Designing a nanobody against a fascin domain-containing protein

The target is a fascin domain-containing protein from Xylariales.

Target sequence: MDNPWENEDNASIASPDTAAVYTPIHTTEQHVPSRDDPSGARDSVGSAPVPGGTYMIRHQASGNMLSLEQGQLKLRSSPQSGNHWNCIQNHGYFGFIETVSGNFLGRDGNYGFRAEARLHLLREWFIVTRAGDEGYHLQSPHWFSLRWVGIGEDGQTLIDVASIDHAALWKFVEL

Starting nanobody, numbered sequentially along the chain: DVQLVESGGGLVQPGGSLRLSCAASESILSLFVMAWYRQGPGEQRELVAVIFPEGDTKYADSVKGRFTISRDNAKNMVYLLMSNLRPEDTAVYYCNRLFLGPWGQGTQVTVSS

Here is the predicted structure of the unmutated complex.
Amino acid sequence: MDNPWENEDNASIASPDTAAVYTPIHTTEQHVPSRDDPSGARDSVGSAPVPGGTYMIRHQASGNMLSLEQGQLKLRSSPQSGNHWNCIQNHGYFGFIETVSGNFLGRDGNYGFRAEARLHLLREWFIVTRAGDEGYHLQSPHWFSLRWVGIGEDGQTLIDVASIDHAALWKFVEL
Amino acid sequence: DVQLVESGGGLVQPGGSLRLSCAASESILSLFVMAWYRQGPGEQRELVAVIFPEGDTKYADSVKGRFTISRDNAKNMVYLLMSNLRPEDTAVYYCNRLFLGPWGQGTQVTVSS
């Protein structure tokens, strides 16, 4: 019954940036097929998340875990709770649900991220792309472009970045 | 996995029209956000038109008013009707689910004298 496109970004994206109506610095190739030797590379970088699985989502550079604490989405070194994420996939797009709250990871509409949504709509869509042997990138659709999930200056918050050079690398640690 | 095959390209004069087709191997196109892209000589692939499961459409400014994306779910087809074609519309045109790969061979559109 609900139209998944109706409530979010439609009104706010109706007028795309005129200088960048189509500015895909990033290629449109979303999920690059794994180039792993089945016996080797899987151990060092792990596998892409599998729909139905539950994962901790680890920021590779810091070792910190993506956590939802008291409604706040942060990277934590020793999270007490809020760091388990159910992976789903709808229409080819990944979604991540924090297991205690039932909230979807998603864009907050202000170049950041939150976990407050109950549905898997455009803001809660993710594309998971292997970055060689370094881990995975997470990308979030923004109408005609993709942006990456990055880390803010505080080292704790997630931000939406336009360049792969500023994108965070992630590992999905299966429970 | 859904396989998508583009067709309908060709040589056309400026101001002409052409209809591109995108055939799917499975009957699930109605669930996806479908898109047409194009890649001109020496250029990066760019998004041209998008059609959502509920029928809403969005277009790049360069083609707005001239191109129409549509779908026929019964035939597992997505179309791009191109009108008032210009030389700068010359490109290989690709169909895919929005932001998902992999890419097919595409279909060449050439707008020339």

All structures and binding effects here are computed predictions, and none comes from an experiment.

1. Once Leu31Phe + Leu98Val is made, the binder is predicted to grip the target more loosely than the starting design, which remains the running best. Originally, Leu31 in CDR1 makes a backbone hydrogen bond to the target's His91, and Leu98 in CDR3 makes one to the target's Tyr93. The variant has no reliable placement on the target, so its contacts cannot tell us which mutation is responsible.

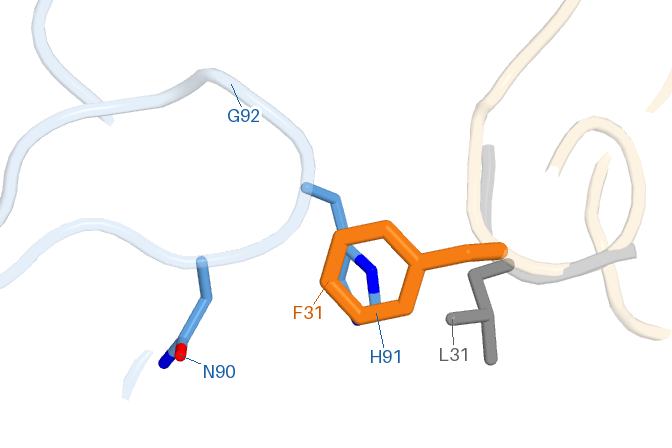
Leu31Phe near target Asn90, His91 and Gly92, with the variant laid onto the earlier pose; in close-ups, old side chains are gray, new ones orange and target residues blue. These views use one predicted model apiece and draw its polar contacts as dashes; the text counts only contacts that most of the models share.

2. The predicted binding verdict for Val50Ala + Leu100Phe: worsened. The starting design stays. Its Val50 in CDR2 rests against the target's Phe144, and its Leu100 in CDR3 against the target's Gly92 and Tyr93. No dependable pose emerges for the variant. Alanine may leave a gap, or phenylalanine may fit poorly where leucine sat.

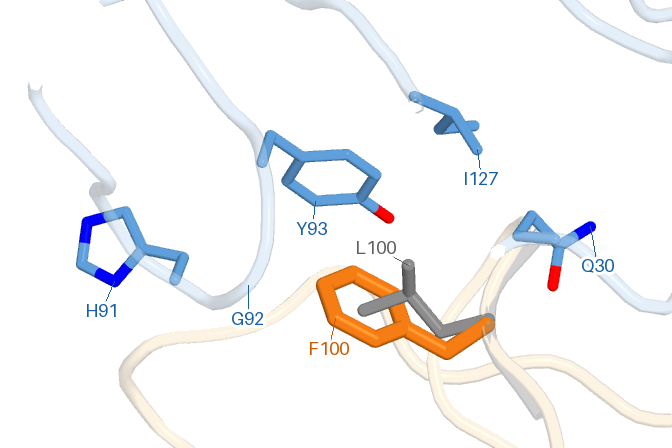
Leu100Phe near target Gly92, Tyr93 and Ile127, with the variant laid onto the earlier pose.

3. When Leu31Asp + Phe32Ala + Leu100Ala is applied, contact with the target is expected to weaken, so the starting design stays again. The binder's Leu31 and Phe32 both meet the target's His91, while Leu100 covers the neighboring target residues Gly92 and Tyr93. The variant's position is uncertain. Removing so much hydrophobic surface from one patch is a plausible cause.

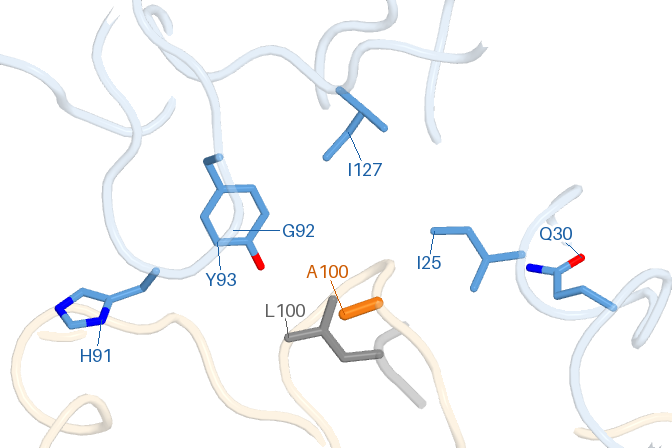
Leu100Ala with target His91, Gly92, Tyr93 and Ile127.

4. In the model, Phe32Ser + Phe52His renders the binder stickier toward the target, and this variant becomes the running best. Ser32 only grazes the target's His91, which Phe32 leaned on. In CDR2, Phe52 lay against the target's Trp5, whereas His52 meets the target's Trp143. The binder shifts, bringing its Val50 and Asp56 against Trp143 too. Better coverage of that large ring may explain the gain, though neither mutation can be credited alone.

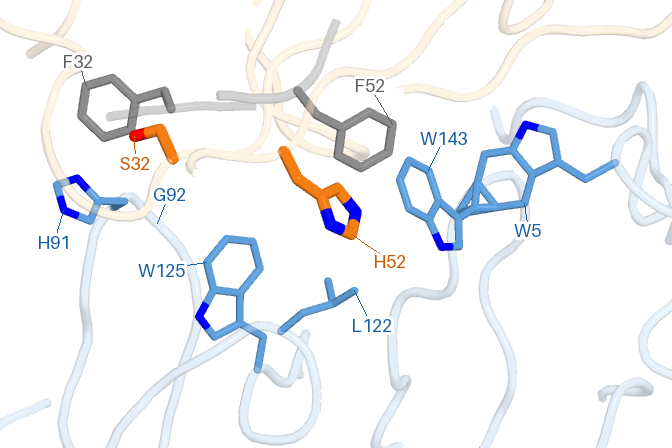
Phe52His + Phe32Ser with target Trp5, His91, Trp125 and Trp143.

5. With Leu31Phe + His52Asn, the binder is predicted to hold the target more tightly than the running best does, and both mutations carry forward. Phe31 sits against the target's His91, as Leu31 did. Position 52 trades the target's Trp143 for its Trp5 as the pose moves again. The smaller asparagine may let CDR2 settle more comfortably, but this exchange of partners does not clearly explain the result.

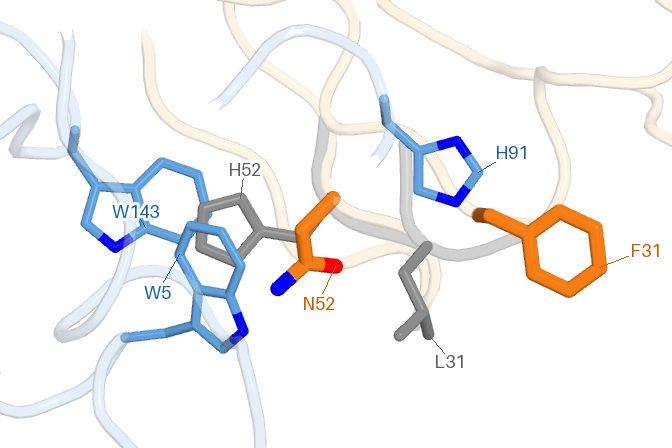
His52Asn + Leu31Phe with target Trp5, His91 and Trp143, the old binder laid onto the new pose.

6. For Phe31Leu + Asn52Pro, the computed verdict on binding is an improvement, giving a new running best. The restored Leu31 keeps the contact with the target's His91. Where Asn52 reached only the target's Trp5, Pro52 touches both that ring and the target's Trp143. The binder's Val33 also gains Trp143, and its Pro53 gains Trp5. Proline's compact, nonpolar ring suits aromatic faces and may steady the loop. With position 31 back to leucine, the net gain since variant 4 comes from having proline instead of histidine at 52.

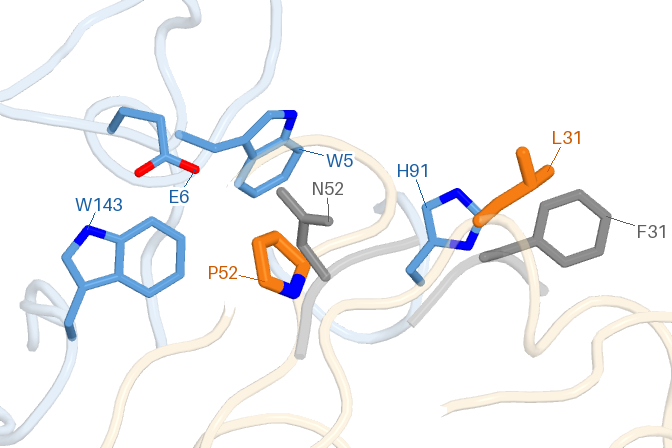
Asn52Pro + Phe31Leu with target Trp5, Glu6, His91 and Trp143.

7. With Leu31Phe + Glu54Asp applied, predicted contact with the target persists about unchanged, and variant 6 remains the running best. Either residue at 31 lies against the target's His91. In CDR2, Glu54 only brushed the target's Asn3 and Trp5, while the shorter Asp54 nestles against both and hydrogen-bonds to Asn3. That bond may do little more than replace bonds to water.

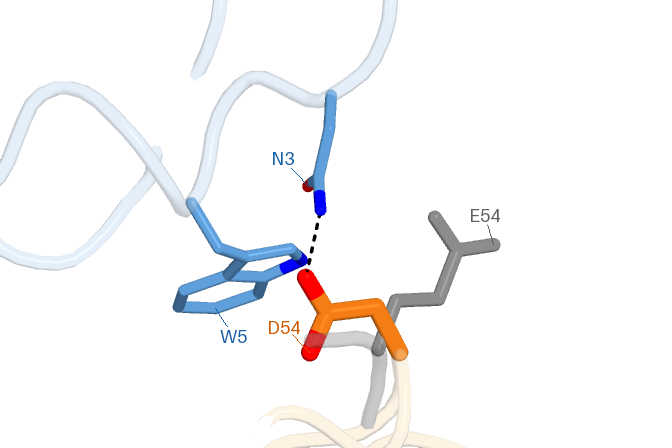
Glu54Asp beside target Asn3 and Trp5.

8. Gly55Leu + Leu98Phe leaves the modelled binder less sticky toward the target, and neither mutation is kept. Leu55 in CDR2 presses against the target's Asn3 and Trp5, where glycine hardly reached the surface. Phe98 retains the backbone bond to target Tyr93 and the contact with target Trp143, and its ring also meets the target's Tyr93, Leu122, Trp125 and Pro141.

The binder's Ala60 gains target Phe144, but its Phe99 loses that residue, its Val33 loses Trp143, and its Arg97 loses a hydrogen bond to the backbone of target His91. The added bulk seems to win local contacts at the expense of the surrounding fit.

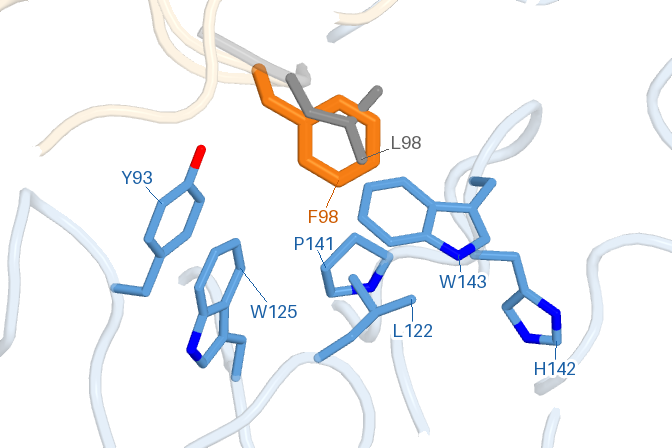
Leu98Phe among target Tyr93, Leu122, Trp125, Pro141 and Trp143.

9. Once Asp56Ser + Pro102Ser is made, the predicted grip is looser than that of the running best, which stays. Asp56 in CDR2 made a backbone hydrogen bond to the target's Glu6, despite their like charges, and Pro102 in CDR3 rested on the target's His26. Neither serine holds a steady contact. The binder shifts, and its Leu31 gains a backbone bond to target His91 while its Arg97 loses its bond there. Any relief from charge repulsion appears to be outweighed by the lost contacts.

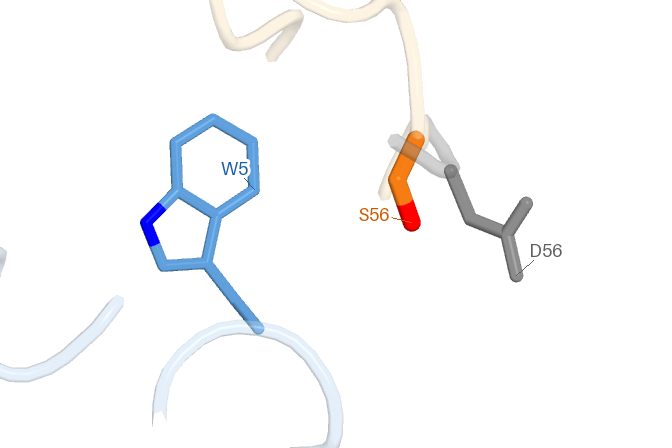
Asp56Ser near target Trp5, with the old binder laid onto the new pose.

10. The predicted binding verdict for Glu54Asn + Gly101Thr: steady. Variant 6 stays in place. Asn54 hydrogen-bonds to the target's Asn3 and touches its Trp5, much as aspartate did. In CDR3, Gly101 skimmed the target's Ile25 and His26, and Thr101 skims just His26. Both binder positions appear to tolerate some change, and neither a charged nor a neutral side-chain partner for Asn3 has brought a clear gain.

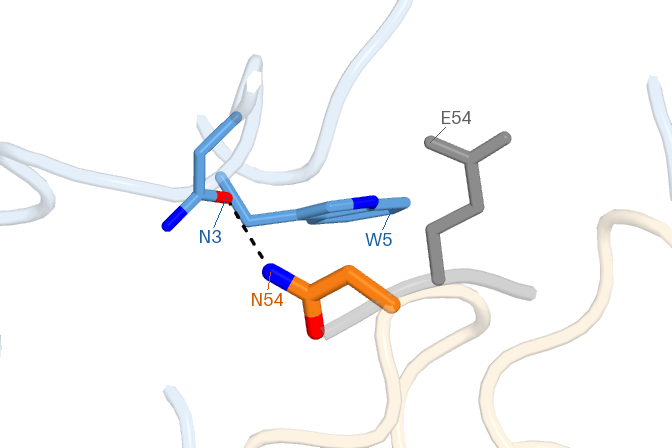
Glu54Asn beside target Asn3 and Trp5.

11. When Gly101Asn + Pro102Gln is applied, modelled contact with the target weakens, and the variant is dropped. Asn101 stays on the fringe, glancing off the target's Pro24 and His26. Gln102 gives up proline's contact with His26, and the binder's Leu100 loses the target's Ile127. Together with variant 9, this suggests that Pro102 helps shape CDR3, although it is never changed alone.

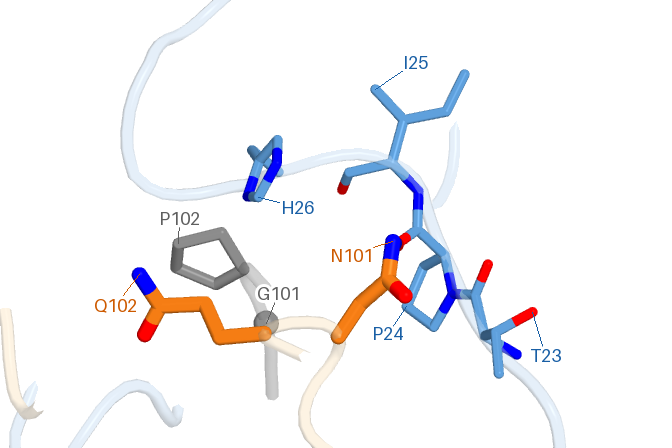
Gly101Asn + Pro102Gln near target Thr23, Pro24, Ile25 and His26.

12. Leu31Asn + Ser32Thr + Gly55Ala is predicted to make the binder stickier toward the target, and all three mutations enter the running best. Asn31 keeps leucine's contact with the target's His91, and Thr32 now sits against that histidine, which serine only grazed. Ala55 reaches the target's Trp5, where glycine had just faint contact with nearby Asn3 and Glu6. The pose adjusts, and the binder's Glu54 gains a backbone hydrogen bond to Asn3. The methyl groups added at 32 and 55 may fill small gaps without crowding, but no mutation is isolated here.

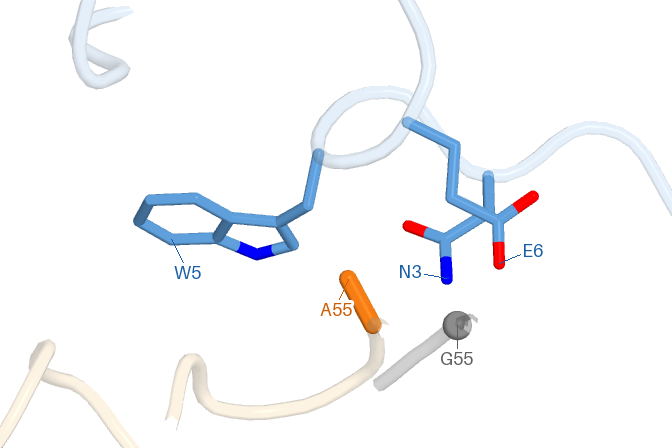
Gly55Ala beside target Asn3, Trp5 and Glu6.

13. With Leu98Gln + Phe99Met, the binder is expected to grip far more loosely than the running best, so variant 12 stays. There, Leu98 makes the backbone bond to the target's Tyr93, and Phe99 in CDR3 lies against the target's Pro141, Phe144, Ser145 and Leu146. The variant cannot be placed with confidence. Bringing in a polar amide and swapping a rigid ring for a flexible chain probably suits this largely hydrophobic surface poorly.

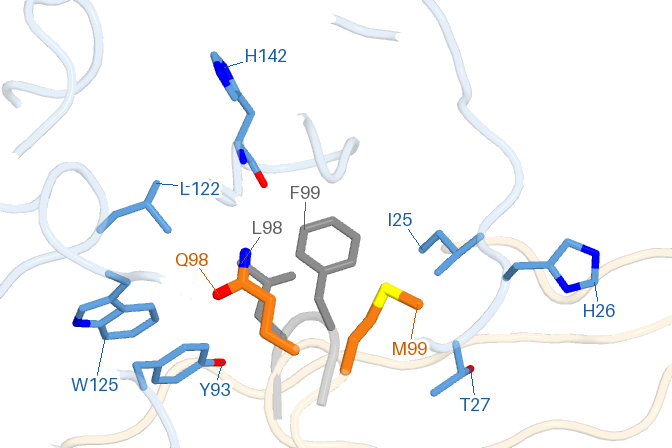
Phe99Met + Leu98Gln near target His26, Tyr93, Trp125 and His142, with the variant laid onto the earlier pose.

14. The computed binding verdict for Val33Ala + Ala55Gly + Leu98Pro: greatly worsened. The running best is unchanged. Val33 in CDR1 spanned the target's Trp5, Trp125 and Trp143, but alanine reaches only Trp143. Gly55 lets go of Trp5, while Pro98 preserves the backbone bond to target Tyr93. As the binder shifts, its Phe99 picks up Trp143 and its Glu54 loses the bond to target Asn3. Thinner coverage of the tryptophans is a likely cost, and proline may also distort CDR3.

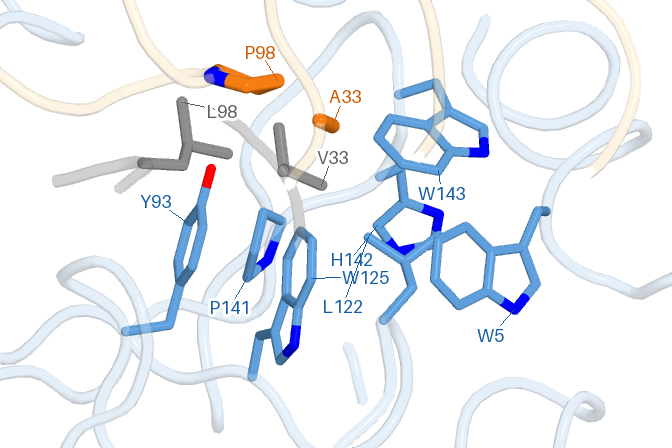
Val33Ala + Leu98Pro with target Trp5, Tyr93, Trp125 and Trp143.

15. When Ile28Thr + Leu100Ala is applied, predicted contact with the target weakens sharply, and neither mutation carries forward. Ile28 in CDR1 only brushed the target's His91, whereas Leu100 was seated against the target's Gly92, Tyr93 and Ile127. Neither replacement keeps a stable contact.

The pose moves, and the binder's Asn31 gains a backbone bond to His91 while its Phe99 meets target His142. However, its Thr32 and Arg97 lose their contact and hydrogen bond, respectively, with His91, and its Glu54 loses the bond to target Asn3. Leu100 is the likelier cause, since its variants with alanine or phenylalanine all fare worse.

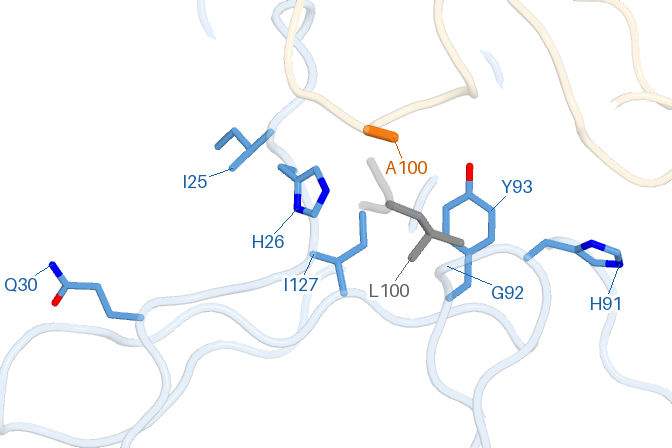
Leu100Ala with target His91, Gly92, Tyr93 and Ile127.

16. In the prediction, Pro53Leu + Tyr59Gly + Leu98Asn renders the binder far less sticky toward the target, and the running best stands. Before the change, Pro53 in CDR2 rests on the target's Trp5, Tyr59 skims the target's Phe144, and Leu98 bonds through its backbone to the target's Tyr93. No trustworthy pose remains. Losing proline and adding glycine could loosen CDR2, while asparagine removes hydrophobic surface from CDR3.

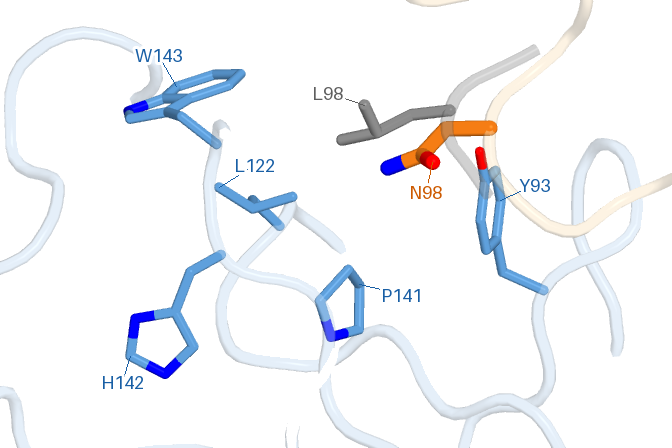
Leu98Asn near target Tyr93, Leu122, Pro141 and Trp143, with the variant laid onto the earlier pose.

The best design overall is variant 12, which differs from the start by Leu31Asn + Phe32Thr + Phe52Pro + Gly55Ala. It is predicted to bind far better than the starting nanobody, and its interface is modelled with confidence.

Final sequence: DVQLVESGGGLVQPGGSLRLSCAASESILSNTVMAWYRQGPGEQRELVAVIPPEADTKYADSVKGRFTISRDNAKNMVYLLMSNLRPEDTAVYYCNRLFLGPWGQGTQVTVSS

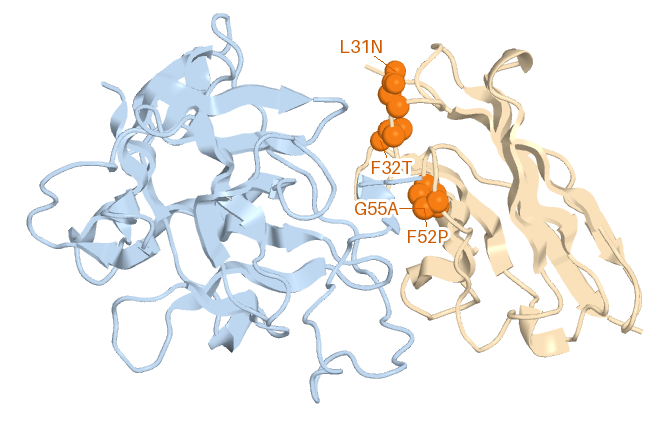
The whole final complex, with the target pale blue, the binder pale orange and side chains that differ from the start as orange spheres.

So what does this target want? The predictions favor compact, nonpolar side chains against its aromatic residues Trp5, Trp125, Trp143 and Phe144. The binder supplies these with Val33, Val50, Pro52, Pro53 and Ala55, supported by Leu47 and Lys58. At the target's His91, the favored design has modest polar residues, Asn31 and Thr32, with Arg97 bonding to the histidine's backbone. Binder position 31 accepts varied chemistry, and polar swaps at 54 bring little predicted change.

In CDR3, the predictions favor keeping Leu98 with its backbone bond to target Tyr93, an aromatic Phe99 against the target's Pro141 and Phe144 to Leu146, Leu100 against the target's Gly92, Tyr93 and Ile127, and Pro102. Every variant altering one of these binder positions fares worse, though always alongside other mutations. The changes to avoid appear to be trimming Val33 or Leu100, making positions 98 or 102 polar, and adding bulk at 55, 98 or 100.